Designing an antibody Fv against ThiS

An exposed β-strand poses an awkward chemical problem. Its backbone offers hydrogen bonds, but its polar and charged side chains are already well served by water, and a binder must repay whatever water it displaces. The target here is the thiamine biosynthesis protein ThiS from Neorickettsia, approached along such a strand. Every structure, gain, loss and tie below is a computed estimate, not a measurement.

Target: MSDKEKIIINVNGDNIAVEPGTTLSDLVHLLKLDTSQMAVELNQIIIPRSLYGEHVLKAGDSVEIVEFVGGG

Starting design: VH: EVQLVESGGGLVQPGGSLRLSCVASGFTLYLKTMNWVRQAPGKGLEWLSYIVPISDETYYADSVKGRFTISRDNAKNSMYLQMNSLRAEDTAVYYCVRSKILIIDEDFVQWLDSWGQGTLVTVSS VL: DIVMTQSPLSLPVTPGEPASISCRSSQSLVFYGYNALDWYLQKPGQSPQLLIYLASNRASGVPDRFSGSGSGTDFTLKISRVEAEDVGVYYCMQSLDLPTFGQGTRLEIK

Backbone model:
Amino acid sequence: MSDKEKIIINVNGDNIAVEPGTTLSDLVHLLKLDTSQMAVELNQIIIPRSLYGEHVLKAGDSVEIVEFVGGG
Amino acid sequence: EVQLVESGGGLVQPGGSLRLSCVASGFTLYLKTMNWVRQAPGKGLEWLSYIVPISDETYYADSVKGRFTISRDNAKNSMYLQMNSLRAEDTAVYYCVRSKILIIDEDFVQWLDSWGQGTLVTVSS
Amino acid sequence: DIVMTQSPLSLPVTPGEPASISCRSSQSLVFYGYNALDWYLQKPGQSPQLLIYLASNRASGVPDRFSGSGSGTDFTLKISRVEAEDVGVYYCMQSLDLPTFGQGTRLEIK
Repeated sequence: MSDKEKIIINVNGDNIAVEPGTTLSDLVHLLKLDTSQMAVELNQIIIPRSLYGEHVLKAGDSVEIVEFVGGG
Repeated sequence: EVQLVESGGGLVQPGGSLRLSCVASGFTLYLKTMNWVRQAPGKGLEWLSYIVPISDETYYADSVKGRFTISRDNAKNSMYLQMNSLRAEDTAVYYCVRSKILIIDEDFVQWLDSWGQGTLVTVSS
Repeated sequence: DIVMTQSPLSLPVTPGEPASISCRSSQSLVFYGYNALDWYLQKPGQSPQLLIYLASNRASGVPDRFSGSGSGTDFTLKISRVEAEDVGVYYCMQSLDLPTFGQGTRLEIK
């Protein structure tokens, strides 16, 4: 289907295949995350929500999602 | 350090009910696929159920479908297994298990990377 | 249901010798170029622990004497030199559909 090989990224220890060119903003929407309740680290660097669209994911990137409110 | 601690096992009569609990630490349970797996005495492993991240969709083995319900309480970082209409063949050690997954398109596969110590359920007259 | 069949079911081994455990699935386990097959070890009196995921990847902390191979329907776990601590029951599991385990292979020191 896609002519281009998907890339694998890691999100909270899970592997997710995404299209090349996927941004952190796209990832958040794909996973249906409520960003108002979360912080996102990309390769151990906290990324401000306003900058999610500027970060293009690469193969092997590590994304850590940390919920501000303890579950629920 | 990831830890999973089951509780709530015990002796129950056939037809009875029991609720197992699993408390997680070292990760956010709501963001991971979580499973129940059991092992009858002297027997092999049997997967029972998993609950997927965020949406909380649930899936069951045919052997327990309609009798067992998996759920979680995100505020307590905990997962549960409600077991109803228990039978002698439900006697087993029950394990709380975390998955890691590989998601491609709308499908995924998983592997069971962290296991609790198990809690024994005995269903006997 | 995908049926997982292990052989042998009992495997006595002399310490220091290699061991090989086979797992066969009733249908292909290929998932986008990966094999949805894992191996677990349950040592006596312990909970199971992950050894190998996606057919050939060692889990963290697993010694390199353990290796997994195979594809499609036929998979193998190898231990290059068995140690006393390797005693226990080995299970394969598929996750292409709702998870199912093999019957287990009991590895014992003879």

H: and L: denote the binder's heavy and light chains, and unprefixed residues belong to the target. Numbering is sequential along each chain, not an antibody scheme.

The starting contacts come from the heavy chain. In CDR-H3, H:Ile101 and H:Ile103 pair their backbones with the target strand at Asn15 and Ala17, and H:Asp105 forms a salt bridge with Lys6. In CDR-H1, H:Lys32 bridges to Asp14 and H:Tyr30 rests against Glu67. Each variant is built from, and compared with, the incumbent, the best design so far.

1. Does H:Ile101 to Phe make the binder stick better in the model? Result: No, predicted binding is far worse. The isoleucine lies against Asp14 while its backbone hydrogen-bonds to Asp14 and Asn15. With phenylalanine, the binder cannot be placed reliably. A broad, rigid ring may not fit where the chains run so close.

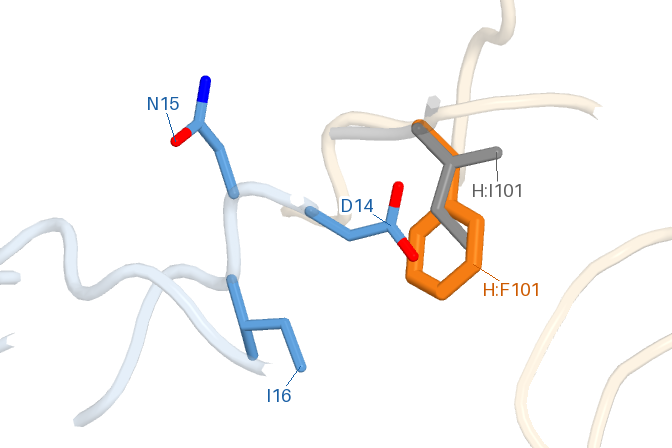
H:Ile101 to Phe beside Asp14, Asn15 and Ile16, with the old side chain gray, the new one orange and target residues blue. Only one of the repeated predictions is pictured each time, with dashes for its possible hydrogen bonds; the description keeps to bonds found in a majority of the models.

2. Is the H:Leu29 to Ile variant a stronger predicted binder than the incumbent? Result: No, about equivalent. Neither side chain keeps a lasting contact with the target, so this CDR-H1 position appears to tolerate a swap between similar hydrocarbons.

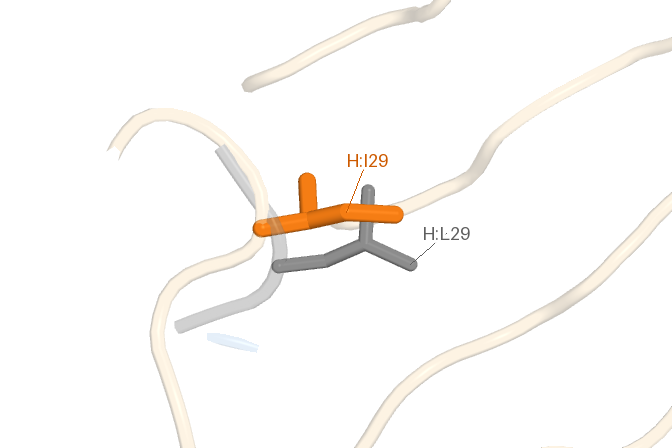
H:Leu29 to Ile, with no target residue near enough to draw.

3. Does H:Ile101 to His represent an improvement in computed binding? Result: No, a regression. The isoleucine's contacts with Asp14 and Asn15 give way to an uncertain placement. Histidine could in principle hydrogen-bond to aspartate, but like phenylalanine it brings a flat ring, which suggests that shape is the difficulty.

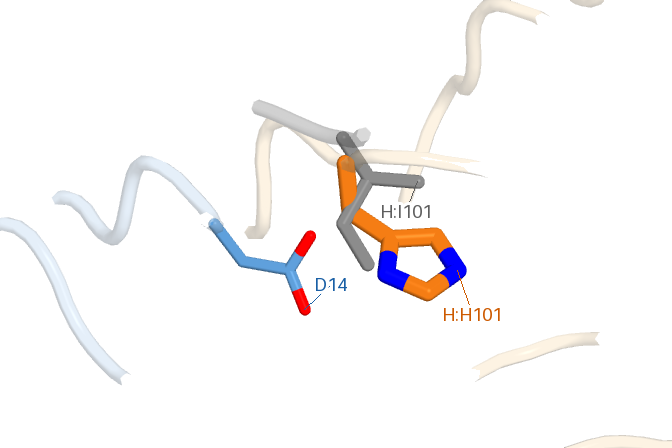
H:Ile101 to His beside Asp14.

4. Would you expect H:Ser99 to Lys to loosen the binder's hold? Result: Yes, the predicted hold loosens greatly. The serine, at the base of CDR-H3, only grazes Asp14. Although lysine offers a complementary charge, no dependable complex emerges. Its length may disturb a loop base that has room only for something small.

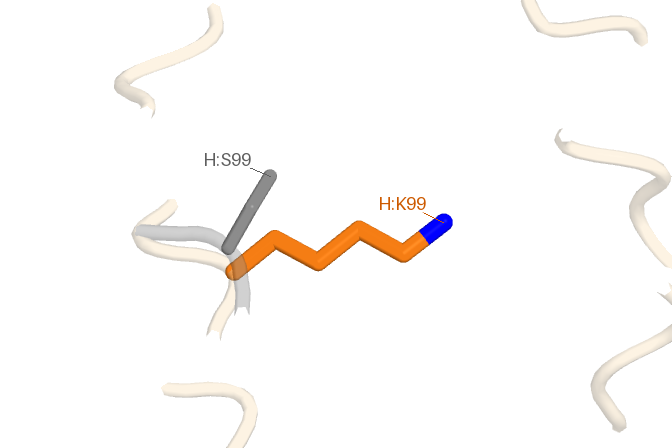
H:Ser99 to Lys, laid onto the earlier design's pose, with no target residue near enough to draw.

5. Is the H:Leu31 to Val variant an improvement over the incumbent? Result: No, it is a predicted step backward. This CDR-H1 leucine brushes Asn12, Asp14 and Ile65, and with valine the docking becomes doubtful. The shorter side chain, branched next to the backbone, may fill that space less well.

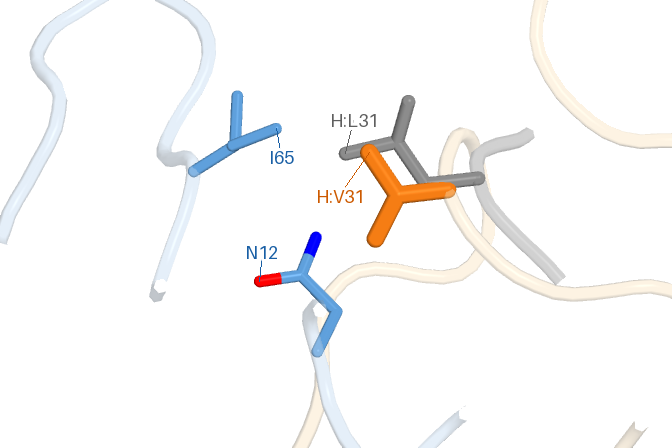
H:Leu31 to Val near Asn12 and Ile65.

6. Taken together, do H:Thr28 to Ile, H:Ser99 to Ala, H:Leu102 to Tyr and H:Asp105 to Ser help, hurt or change nothing? Result: They hurt predicted binding badly. Before the edits, H:Thr28 and H:Ser99 skim Glu67 and Asp14 respectively, H:Leu102 leans on Asn15, and H:Asp105 pairs with Lys6. Afterward the model settles on no arrangement. Removing the charge facing Lys6 is a plausible cost, but no edit can be blamed alone.

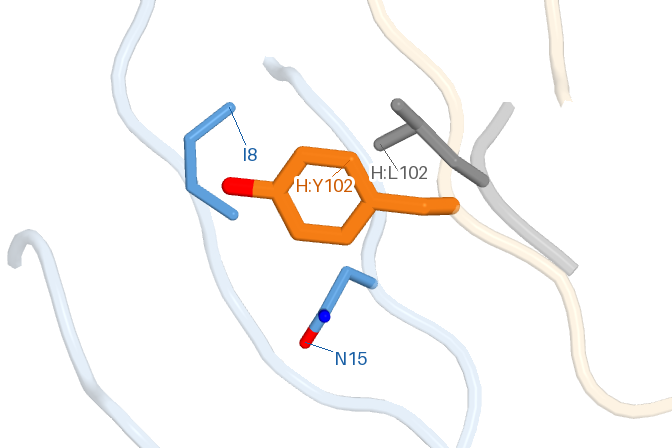
H:Leu102 to Tyr, one of this variant's edits, near Ile8 and Asn15.

7. Does H:Thr33 to Asn make the binder stick better in the model? Result: Yes, predicted binding improves, and this variant becomes the incumbent. Neither residue touches the target consistently, so the contacts do not explain the gain. An indirect effect on CDR-H1, perhaps through neighbouring H:Lys32, is possible.

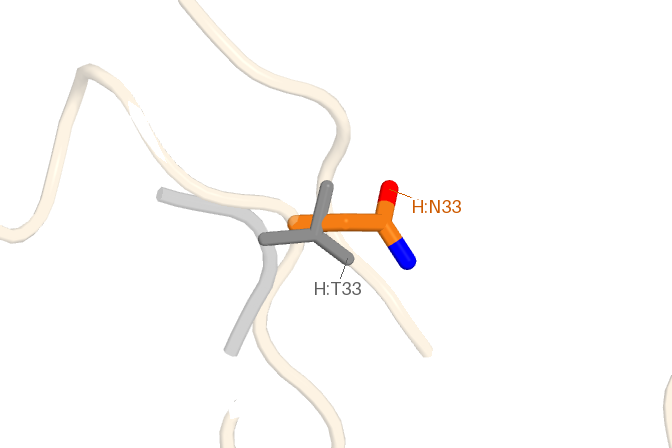
H:Thr33 to Asn, with no target residue near enough to draw.

8. Is the H:Thr28 to Leu variant a stronger predicted binder than the incumbent? Result: No, weaker. In the incumbent the threonine sits against Glu67, and leucine does the same. The contact survives, but a larger hydrocarbon may be a poorer neighbour for a carboxylate than a small side chain with a hydroxyl.

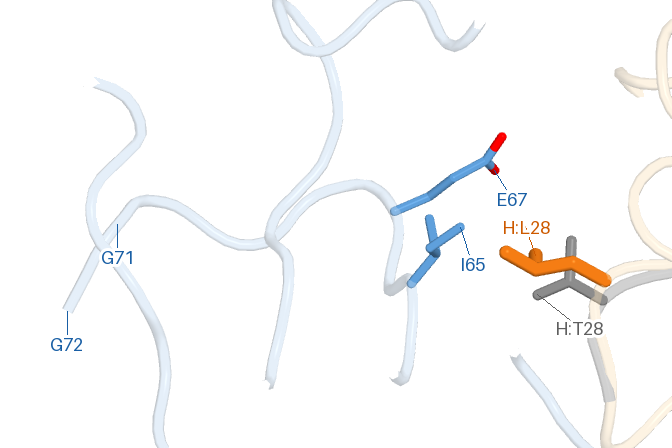
H:Thr28 to Leu with Ile65, Glu67, Gly71 and Gly72.

9. Do H:Thr28 to Pro, H:Leu31 to Ile, H:Ile101 to Leu and H:Ile104 to His together represent an improvement in computed binding? Result: No, a regression. H:Pro28 gives up the Glu67 contact, position H:31 shifts from Ile65 to Asn12, and unedited H:Ile54 in CDR-H2 leaves Leu33. H:Leu101 preserves the strand contacts, while H:His104 stays on Ala17 and also reaches Lys6. The lost hydrophobic contacts could account for the decline, though the edits are not separated here.

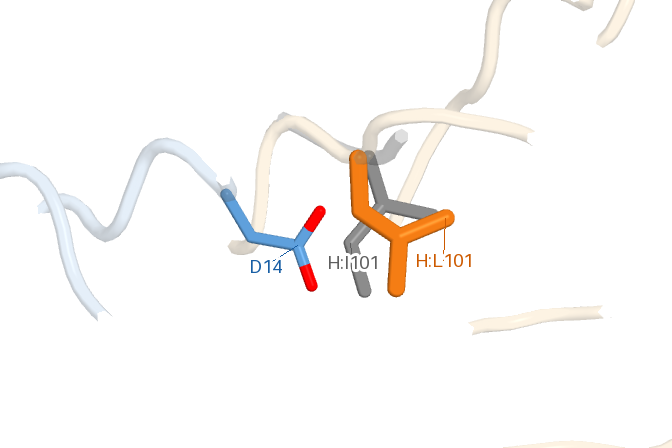
H:Ile101 to Leu, one of this variant's edits, beside Asp14.

10. Would you expect H:Ile101 to Leu alone to loosen the binder's hold? Result: No, the predicted hold tightens, and the edit joins H:Asn33 in the incumbent. Leucine makes the same contacts with Asp14 and Asn15 as isoleucine, so the reason is not evident; moving the branch outward may ease the fit. The previous variant's decline therefore probably comes from its other edits.

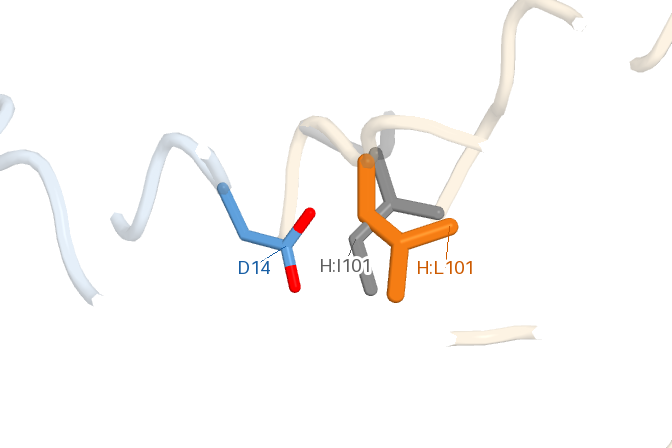
H:Ile101 to Leu beside Asp14.

11. Is the H:Asp105 to Tyr variant an improvement over the incumbent? Result: No, it is a large predicted step backward. Tyrosine still lies against Lys6, but the salt bridge is gone. Touching the lysine seems a poor substitute for matching its charge.

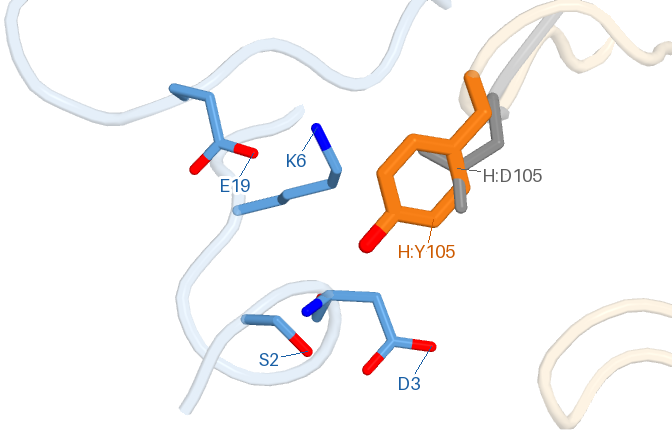
H:Asp105 to Tyr with Ser2, Asp3, Lys6 and Glu19.

12. Does H:Leu101 to Tyr help, hurt or change nothing? Result: It hurts predicted binding severely. Where leucine supports pairing with the strand at Asp14 and Asn15, tyrosine leaves the binder without a trustworthy placement. Its hydroxyl apparently cannot make up for the ring's bulk.

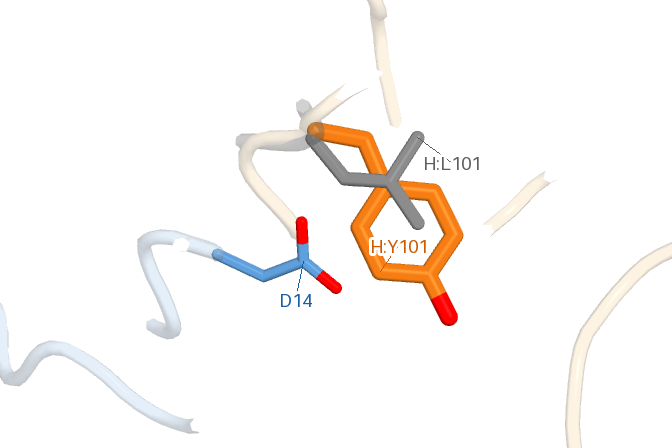
H:Leu101 to Tyr, laid onto the earlier design's pose, beside Asp14.

13. Does H:Ile104 to Tyr make the binder stick better in the model? Result: No, predicted binding stays roughly where it is, and isoleucine remains. Tyrosine keeps the Ala17 contact and extends to Lys6. This part of CDR-H3 seems to have room for a ring, but the added contact brings no clear benefit.

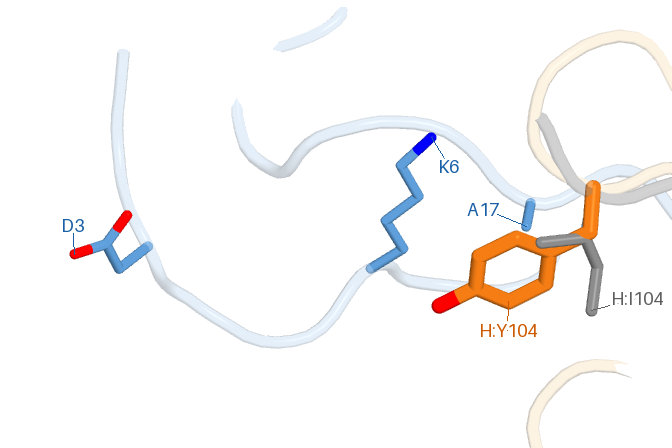
H:Ile104 to Tyr with Asp3, Lys6 and Ala17.

14. Is the variant combining H:Tyr30 to Lys, H:Pro53 to Lys, H:Ser99 to Ala and H:Lys100 to Leu a stronger predicted binder than the incumbent? Result: Yes, stronger, and all four edits carry forward. H:Lys53 in CDR-H2 forms a salt bridge with Asp14, where proline had no regular contact. H:Leu100 settles against Gly13, which the lysine merely brushed, and unedited H:Lys32 now also leans on Asn12. H:Ala99 grazes Asp14 as serine did, while H:Lys30 gives up tyrosine's hydrogen bond and packing with Glu67. Better charge pairing and a closer fit around Gly13 may outweigh that loss, but the credit belongs to the group.

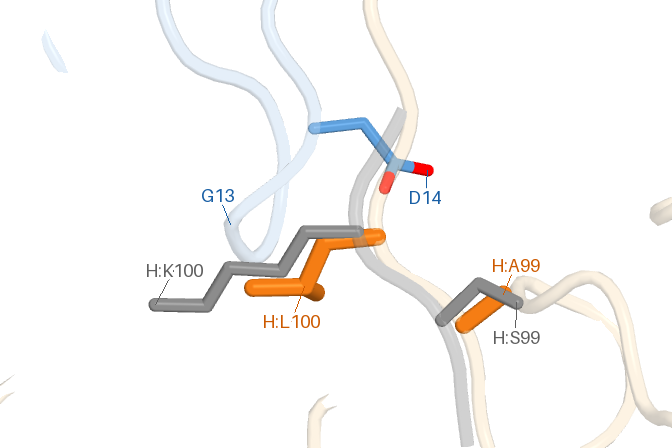
H:Lys100 to Leu and H:Ser99 to Ala near Gly13 and Asp14.

15. Does H:Ile54 to Gly represent an improvement in computed binding? Result: No, a regression. The isoleucine covers the target's Leu31 and Leu33, and glycine has no side chain to do so. H:Leu31 also loses Ile65, and H:Lys32 stops leaning on Asn12. This hydrophobic contact may therefore help seat the neighbouring loop too.

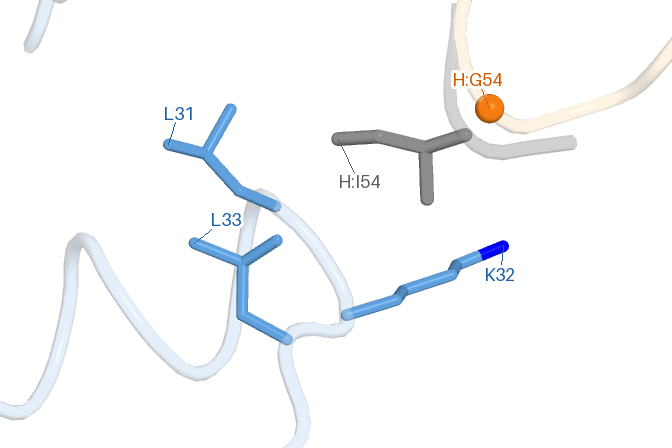
H:Ile54 to Gly near the target's Leu31, Lys32 and Leu33.

16. Would you expect H:Leu100 to Thr, H:Leu101 to His, H:Leu102 to Thr and H:Trp111 to Ile together to loosen the binder's hold? Result: Yes, the predicted hold loosens greatly. In the incumbent, H:Leu100 meets Gly13, H:Leu101 pairs with the strand, H:Leu102 skims Ile8 and Asn15, and H:Trp111 brushes Asn15. The variant has no reliable bound arrangement. H:His101 is a suspect given its earlier showing, but the other edits may contribute.

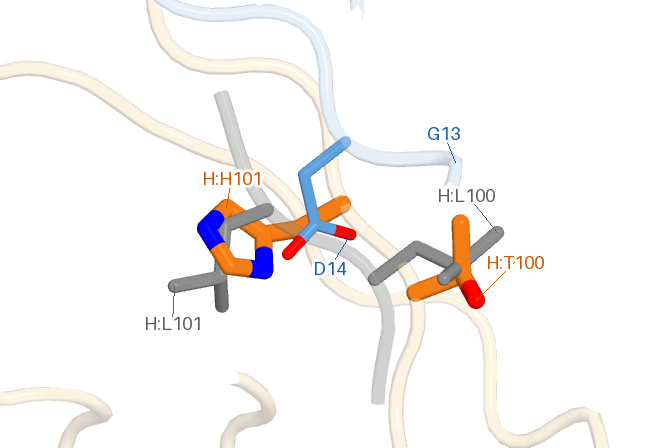
H:Leu101 to His and H:Leu100 to Thr near Gly13 and Asp14.

17. Is the H:Leu101 to Phe variant an improvement over the incumbent? Result: No, it is a large predicted step backward. Leucine's contacts with Asp14 and Asn15 give way to an unresolved complex. Even with the surrounding residues changed, this position appears unable to accommodate a ring.

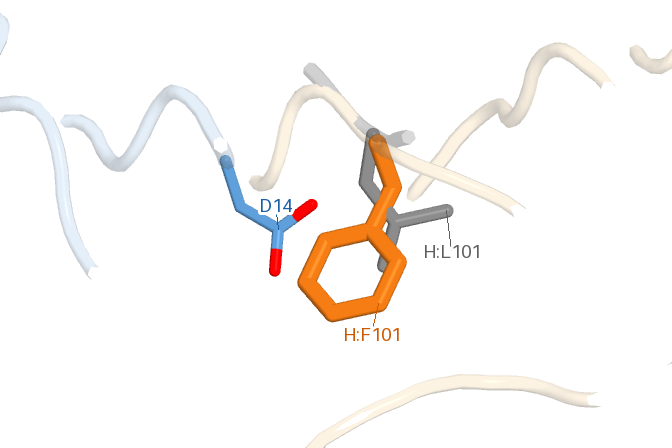
H:Leu101 to Phe beside Asp14.

The best design overall is variant 14, which carries H:Lys30, H:Asn33, H:Lys53, H:Ala99, H:Leu100 and H:Leu101. Its predicted binding is far better than the start's, and its interface is modelled with confidence.

Final design: VH: EVQLVESGGGLVQPGGSLRLSCVASGFTLKLKNMNWVRQAPGKGLEWLSYIVKISDETYYADSVKGRFTISRDNAKNSMYLQMNSLRAEDTAVYYCVRALLLIIDEDFVQWLDSWGQGTLVTVSS VL: DIVMTQSPLSLPVTPGEPASISCRSSQSLVFYGYNALDWYLQKPGQSPQLLIYLASNRASGVPDRFSGSGSGTDFTLKISRVEAEDVGVYYCMQSLDLPTFGQGTRLEIK

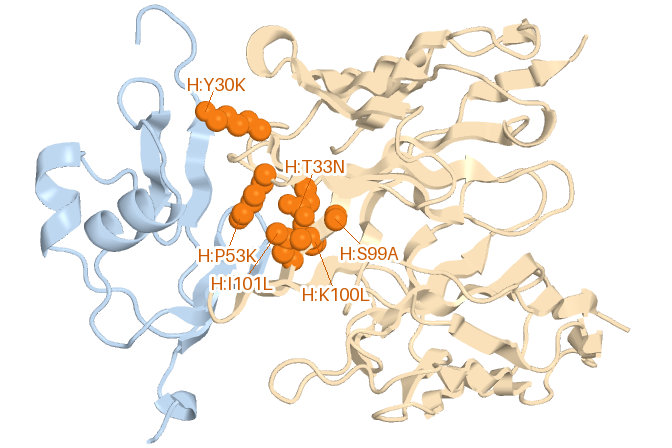
The final complex, with the target pale blue, the binder pale orange and side chains that differ from the start as orange spheres.

The predictions favor a binder that pairs its backbone with the target strand from Asp14 to Ala17, through H:101 and H:103. Position H:101 does best with leucine and accepts isoleucine, while H:104 takes isoleucine or tyrosine about equally. They also favor matched charges around that strand: aspartate at H:105 for Lys6, and lysines at H:32 and H:53 for Asp14. Aliphatic side chains complete the interface, with H:Ile54 on the target's Leu31 and Leu33, H:Leu31 on Ile65 and H:Leu100 on Gly13. Threonine suits H:28 beside Glu67, and asparagine helps at H:33 for unclear reasons. Support for H:Lys53 and H:Leu100 comes only from a combined variant, and H:Lys32 and H:Ile103 are never varied. The computed results argue against rings at H:101, lysine at H:99, leucine at H:28, shrinking H:31 or H:54, and trading the salt bridge at H:105 for mere contact.